Q: The target is a putative quinol monooxygenase from Maridesulfovibrio sp., possibly just one domain of it.

Target sequence: MTARIKAKSGCVDELRARLEKSVGGCAGQEGLLIYYLHQDKDDPALFMVYGHFSSEASYRMHMDSELLRKTYDDIVGLVESLPEVKFWTMLEKTGV

Starting minibinder: NEKEEEKEKRKKLLEKLWKQFKKLAEEVEEKEEKGEISEETLEMFRDLIHKIFKLNFEIAGLPADFSEEEKEEVDEELEEIEEMIDDLKEALKQ

Co-folded model of the target and the binder:
């Protein structure tokens, strides 16, 4: 799963802080295999979260979590648009 | 093809609802600063945030061959969001 998130003008630093807190707060969550926050190299207002879950059930637990609800509450005023979300099938991996 | 068109149509409808919602979010912020908003209305606002963001992920997750049942579930959530937007508009008029 990837989610691309664009900050409103003037909101980059606050959005980054909120996303960093949200991603860091997911540490140790069962079935959350990868959850990485990225910032675009050219556009500092553009962020990308890469998420990989062990199962559909662990994904749904994350989506219904209190942490994610608080994240939505914190960021709704900071984003320019709804996150651009896409789902992927992992074909191959090396490394972590 | 028809399944991709149906998925894109629902994404666009949610984007339209998001734009309506953003206008209401500005009103909520103004009233909150003035202390002119009830806790009940704030709860309606927070529930709407969650539903919109969650449905955004659900639409993106629709498989290429999604069923009529999956389509109906998304359409029911879109209708509920429309109703909640209307309810929030009324609550903000007090």
């Amino acid at each position: 799963m990837t989610a691309r998130i664009k900050a409103k003008s003037g909101c980059v630093d606050e959005l980054r802080a909120r996303l960093e807190k949200s991603v860091g707060g997911c540490a140790g969550q069962e079935g959350l295999l990868i959850y990485y926050l990225h910032q675009d190299k050219d556009d500092p207002a553009l962020f990308m979260v890469y998420g990989h879950f062990s199962s559909e059930a662990s994904y749904r637990m994350h989506m219904d979590s209190e942490l994610l609800r608080k994240t939505y509450d914190d960021i709704v005023g900071l984003v320019e648009s709804l996150p651009e979300v896409k789902f992927w099938t992992m074909l191959e991996k090396t490394g972590v | 093809n028809e399944k991709e068109e149906e998925k894109e149509k629902r994404k666009k409808l949610l984007e339209k609802l998001w734009k309506q919602f953003k206008k209401l979010a500005e009103e909520v912020e103004e009233k909150e600063e003035k202390g002119e908003i009830s806790e009940e209305t704030l709860e309606m606002f927070r529930d709407l945030i969650h539903k919109i963001f969650k449905l955004n992920f659900e639409i993106a997750g629709l498989p290429a061959d999604f069923s009529e049942e999956e389509k109906e579930e998304v359409d029911e959530e879109l209708e509920e969001i429309e109703e909640m937007i209307d309810d929030l508009k009324e609550a903000l008029k007090q």

All structures and changes in binding here come from computational prediction rather than laboratory measurement.

The first step is I49V/F57M, both in the binder's second helix. What happens?

A: Predicted binding is essentially unchanged. The smaller Val49 still reaches the target's Tyr72 and Val76, while Met57 keeps Met63 and Val85 and trades Met1 for Tyr59. The binder's His50 loses its hydrogen bond to the target's Arg69, but its Phe53 and Lys54 gain contacts. These hydrophobic replacements seem tolerable together, and the starting design remains the incumbent.

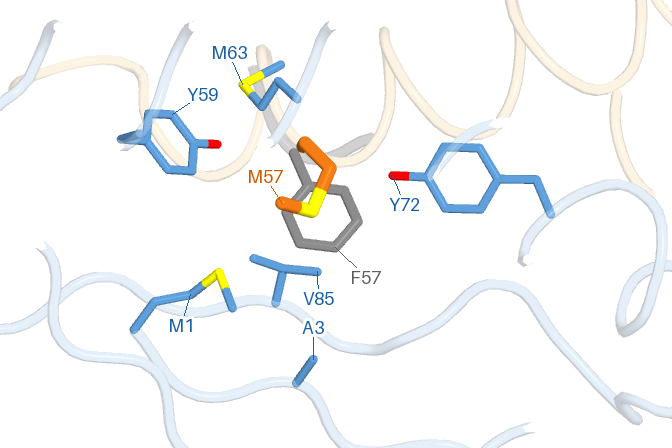
F57M near the target's Met1, Tyr59, Met63 and Val85, with the old side chain gray, the new one orange and target residues blue. In every panel, a dashed line is a polar contact in that particular model; the discussion ignores those that don't recur across predictions.

Q: What about R46Q, in the same helix?

A: It ranks about level and is not kept. The binder's Arg46 only grazes the target's Asp73, and glutamine makes no consistent contact, so the positive charge apparently contributes little.

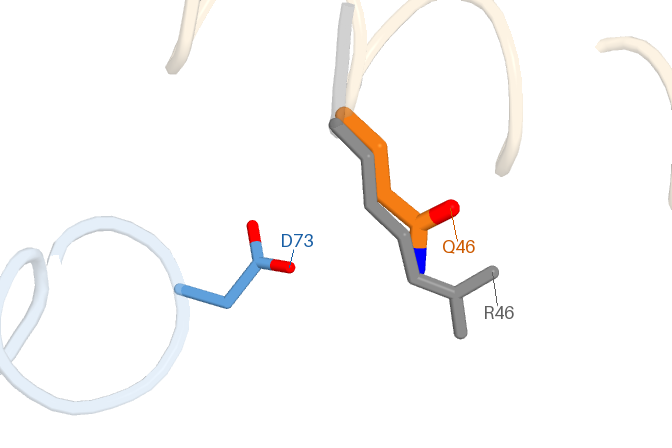
R46Q beside the target's Asp73.

Q: And K54N?

A: Again, predicted binding hardly moves. The binder's Lys54 forms a salt bridge with the target's Asp64, whereas asparagine hydrogen-bonds to Tyr72. One polar interaction may compensate for the other. Lysine stays.

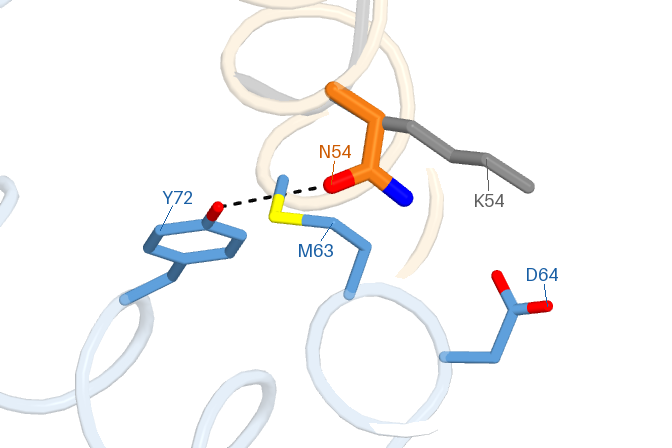
K54N with the target's Met63, Asp64 and Tyr72.

Q: What does L14Y do in the first helix?

A: This variant is expected to be a weaker binder. The binder's Leu14 rests against the target's Leu82, but tyrosine finds no stable contact, and the binder's Trp18 also loses Val76 and Val79. The larger ring may unsettle this hydrophobic cluster.

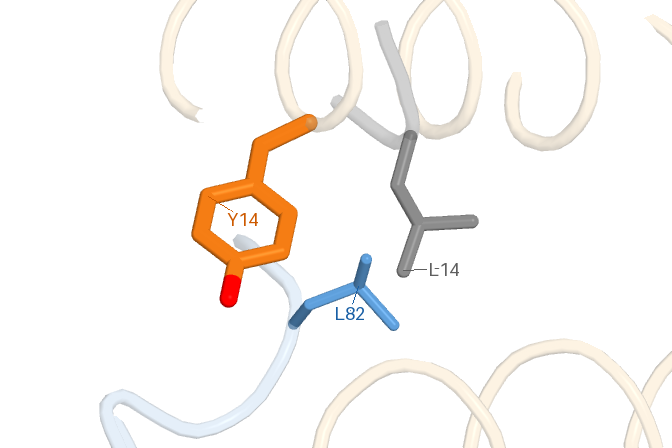
L14Y next to the target's Leu82.

Q: And L14G at the same position?

A: It also ranks lower. With no side chain, glycine scarcely reaches the target's Leu82, and it tends to destabilize helices. Leucine appears to fit better than either replacement and is retained.

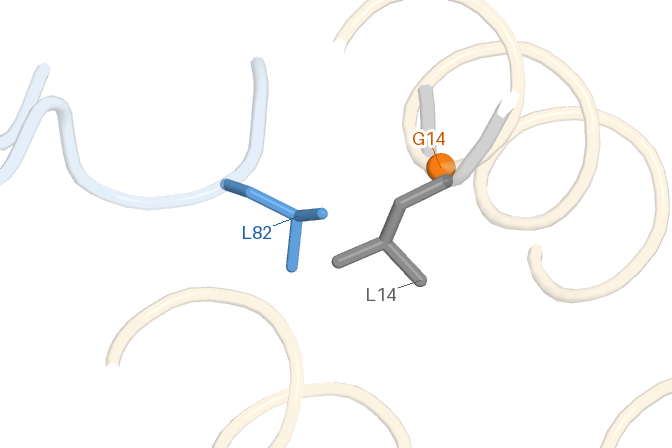
L14G next to the target's Leu82.

Q: How does R46G fare?

A: Predicted binding is much the same, so the incumbent stands. Glycine only brushes the target's Arg69 and Asp73. Together with the glutamine result, this suggests that the binder's side chain at 46 matters little to the interface.

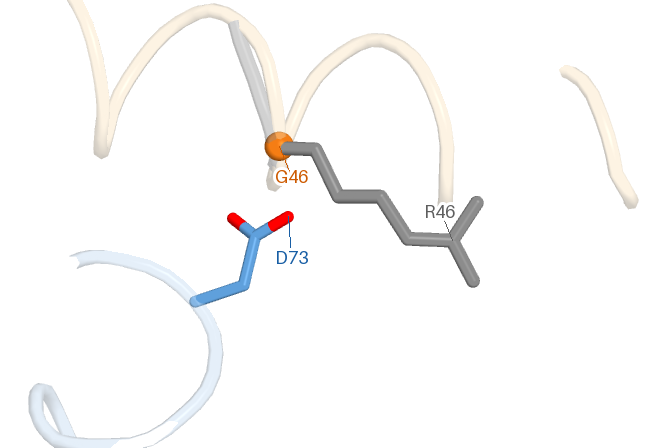
R46G beside the target's Asp73.

Q: Next is H50F, in the second helix.

A: Predicted binding is improved, making this the new incumbent. The binder's His50 touches and hydrogen-bonds to the target's Arg69. Phenylalanine gives up the bond but lies against both Arg69 and Tyr72. A nonpolar ring suits arginine's long side chain and a neighboring aromatic, and that broader packing probably outweighs the lost bond.

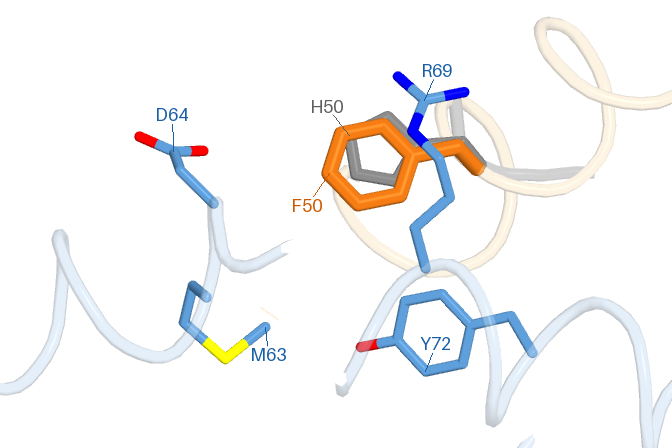
H50F among the target's Met63, Asp64, Arg69 and Tyr72.

Q: With Phe50 in place, what comes of W18R/N56F, one substitution in each helix?

A: It ranks far lower and is dropped. No reliable bound arrangement emerges, so the new contacts are unknown. In the incumbent, Trp18 covers the target's Val76, Val79, Ser81 and Leu82, while Asn56 touches Leu82 and hydrogen-bonds to the backbone of Pro83. Arginine would bring charge to a largely hydrophobic patch, and phenylalanine's side chain cannot make that bond. Either or both could be responsible.

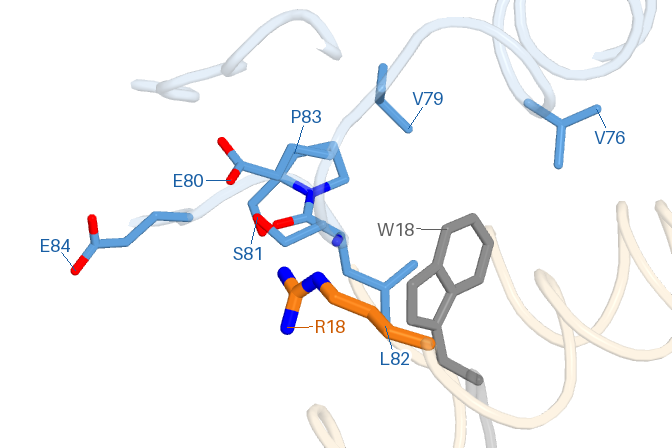
W18R, with the variant overlaid on the earlier design's pose, near the target's Val76 and Val79 through Glu84.

Q: What about F53Y/G61E, both in the second helix?

A: Predicted binding is reduced. The binder's Phe53 contacts the target's Tyr72, Val76, Leu82 and Pro83. Tyrosine loses Val76, and the binder's Trp18 loses Val79. Meanwhile Glu61, replacing a glycine that just skims the target's Phe87, meets that ring, hydrogen-bonds to Tyr59 and forms a salt bridge with Arg60. A hydroxyl may be unwelcome in the nonpolar site around 53, though the two effects cannot be separated. Neither substitution is kept.

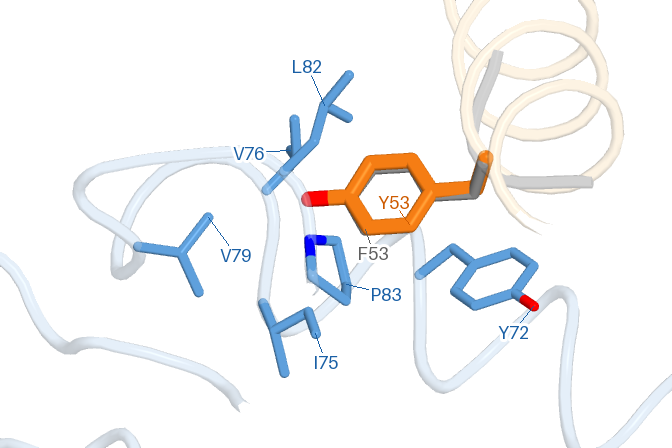
F53Y with the target's Tyr72, Ile75, Val76, Val79, Leu82 and Pro83.

Q: And W18V/K54E?

A: The pair ranks lower than the incumbent. Valine retains only the target's Leu82 from the patch that tryptophan covers, and Glu54 puts a negative charge near the target's Asp64 in place of a salt bridge. Lost packing and repulsion are both plausible causes.

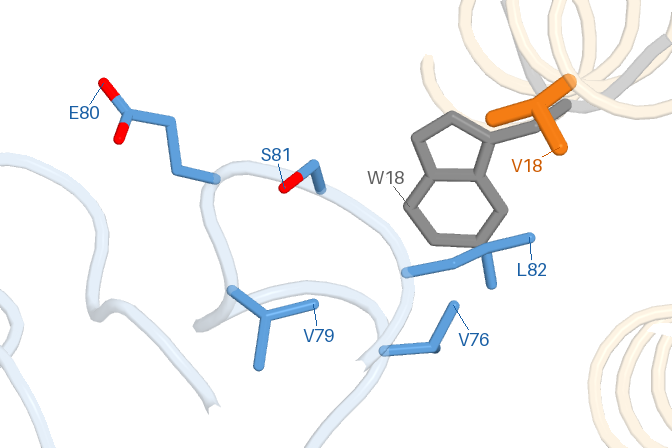
W18V facing the target's Val76, Val79, Glu80, Ser81 and Leu82.

Q: What happens with F50L/F53L?

A: Predicted binding is much weaker. Each leucine contacts only the target's Tyr72, so position 50 loses Arg69 and position 53 loses Val76, Leu82 and Pro83. The binder's Ile52 also comes away from Leu82. Leucine is hydrophobic but seems too small to stand in for both rings.

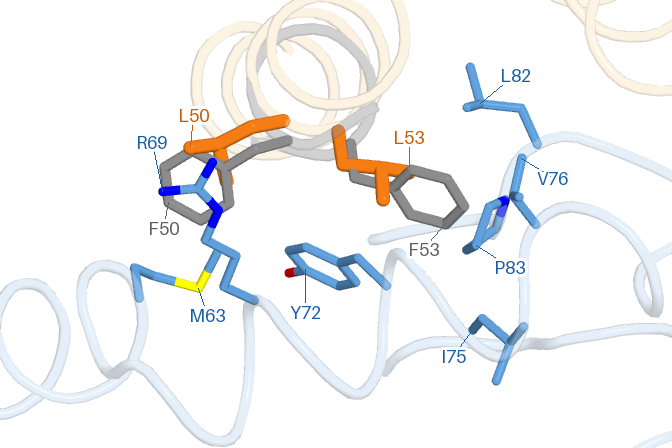
F50L/F53L with the target's Arg69, Tyr72, Val76, Leu82 and Pro83.

Q: And F50Y/F53M at those same positions?

A: A weaker binder is expected. Tyr50 preserves the contacts with the target's Arg69 and Tyr72 and adds a hydrogen bond to Asp64. Met53 holds Tyr72 and Pro83 but loses Val76 and Leu82, and the binder's Ile52 again loses Leu82. The contacts point toward position 53, although this pair cannot establish that.

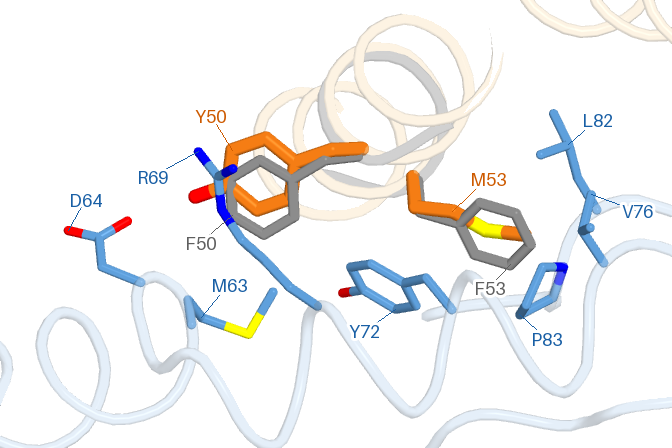
F50Y/F53M with the target's Asp64, Arg69, Tyr72, Val76, Leu82 and Pro83.

Q: What does F53L do by itself?

A: It ranks lower. Leu53 again reaches only the target's Tyr72, and the binder's Ile52 loses Leu82. This isolates a cost to replacing the ring at 53. The drop is smaller than with F50L/F53L, implying that Phe50 contributes too. Both phenylalanines stay.

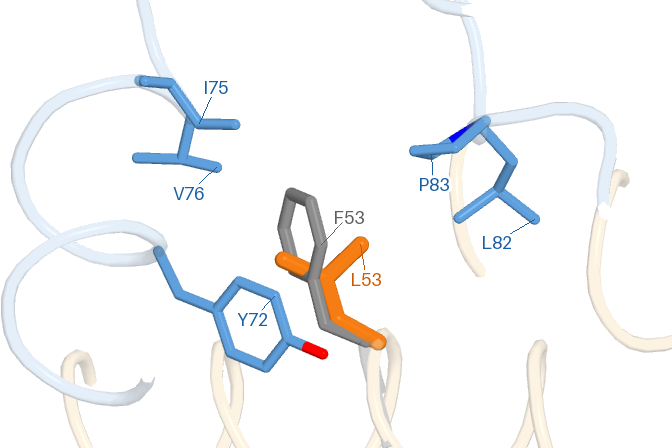
F53L with the target's Tyr72, Ile75, Val76, Leu82 and Pro83.

Q: How about A60W, late in the second helix?

A: There is no clear change in predicted binding, and alanine is retained. The binder's Ala60 sits against the target's Val85 and Phe87; tryptophan keeps Val85 and exchanges Phe87 for Glu84. There seems to be room for bulk here, but no reward for it.

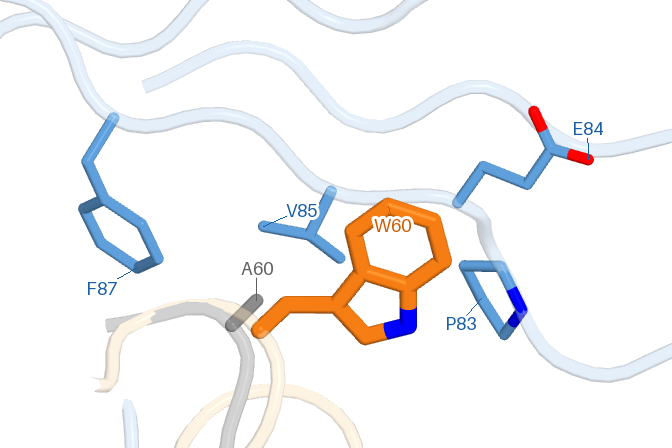
A60W beside the target's Pro83, Glu84, Val85 and Phe87.

Q: And F53I?

A: Predicted binding is sharply reduced. Isoleucine touches only the target's Tyr72, giving up Val76, Leu82 and Pro83, and a new hydrogen bond from the binder's Lys22 to the target's Val79 backbone does not make up for it. Contacts alone do not explain why it falls further than leucine; branching close to the backbone may make it fit less well.

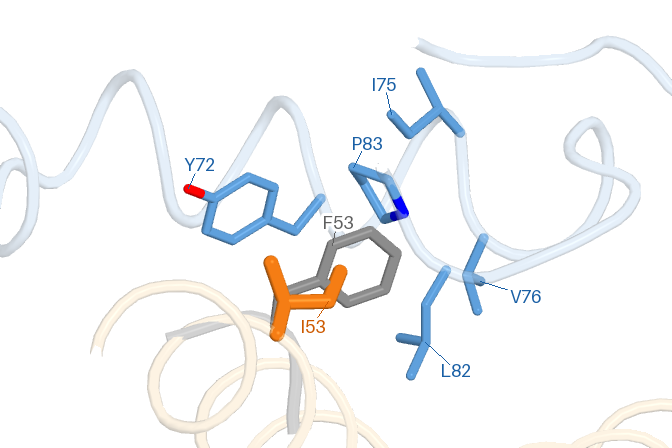
F53I with the target's Tyr72, Ile75, Val76, Leu82 and Pro83.

Q: What comes of W18F/A25L, both in the first helix?

A: It ranks higher and becomes the incumbent. Phe18 covers the same target residues as tryptophan: Val76, Val79, Ser81 and Leu82. Leu25 reaches Val76, where alanine has no lasting contact, although the binder's Phe21 loses its own contact there. The binder's Glu15 now meets Ser81 and hydrogen-bonds to the Leu82 backbone, while its Lys22 bonds to the Val79 backbone and no longer sits near the target's like-charged Lys8. The helix may settle more snugly against this loop, but neither substitution can be credited alone.

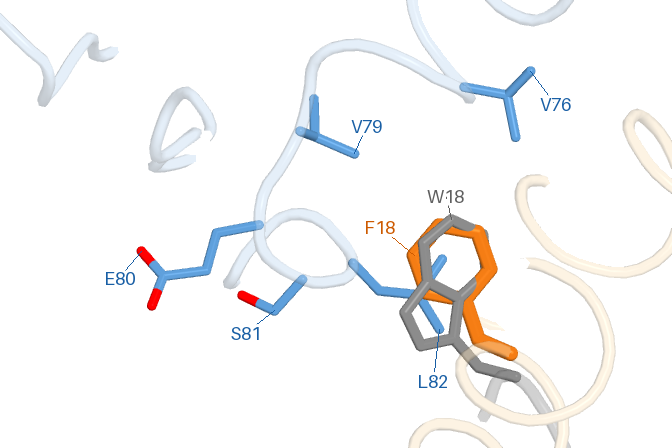
W18F facing the target's Val76, Val79, Glu80, Ser81 and Leu82.

Q: Which design is best overall?

A: The one carrying W18F/A25L/H50F. It ranks far higher than the start, and its interface is predicted with confidence.

Final sequence: NEKEEEKEKRKKLLEKLFKQFKKLLEEVEEKEEKGEISEETLEMFRDLIFKIFKLNFEIAGLPADFSEEEKEEVDEELEEIEEMIDDLKEALKQ

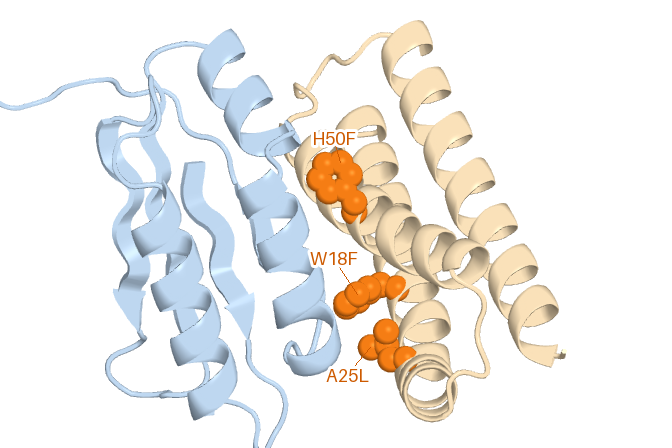
The final complex, with the target pale blue, the binder pale orange and side chains that differ from the start as orange spheres.

Q: What does this target want from a binder?

A: The predictions favor hydrophobic coverage of the target's Tyr72, Val76, Leu82 and Pro83. The binder's Phe53 spans these, and every variant replacing it ranks lower. Phenylalanine is also favored at binder position 50, against the target's Arg69 and Tyr72. On the first helix, the preferred arrangement is leucine at 14 against Leu82, an aromatic ring at 18 over the Val76 to Leu82 stretch and, alongside Phe18, leucine at 25.

The binder's Ile49, Ile52, Phe57 and Ala60 extend the nonpolar surface, with some latitude at 49, 57 and 60. In the final model, its Glu15, Lys22 and Asn56 hydrogen-bond to the target's backbone, while Asp47 and Lys54 form salt bridges with Arg69 and Asp64. Asparagine serves about as well at 54, and position 46 is permissive.

The predictions argue against aliphatic side chains at 53 and against tyrosine or glycine at 14. With less certainty, since they appear only in pairs, they also disfavor a small or charged residue at 18, a negative charge at 54 and the loss of Asn56.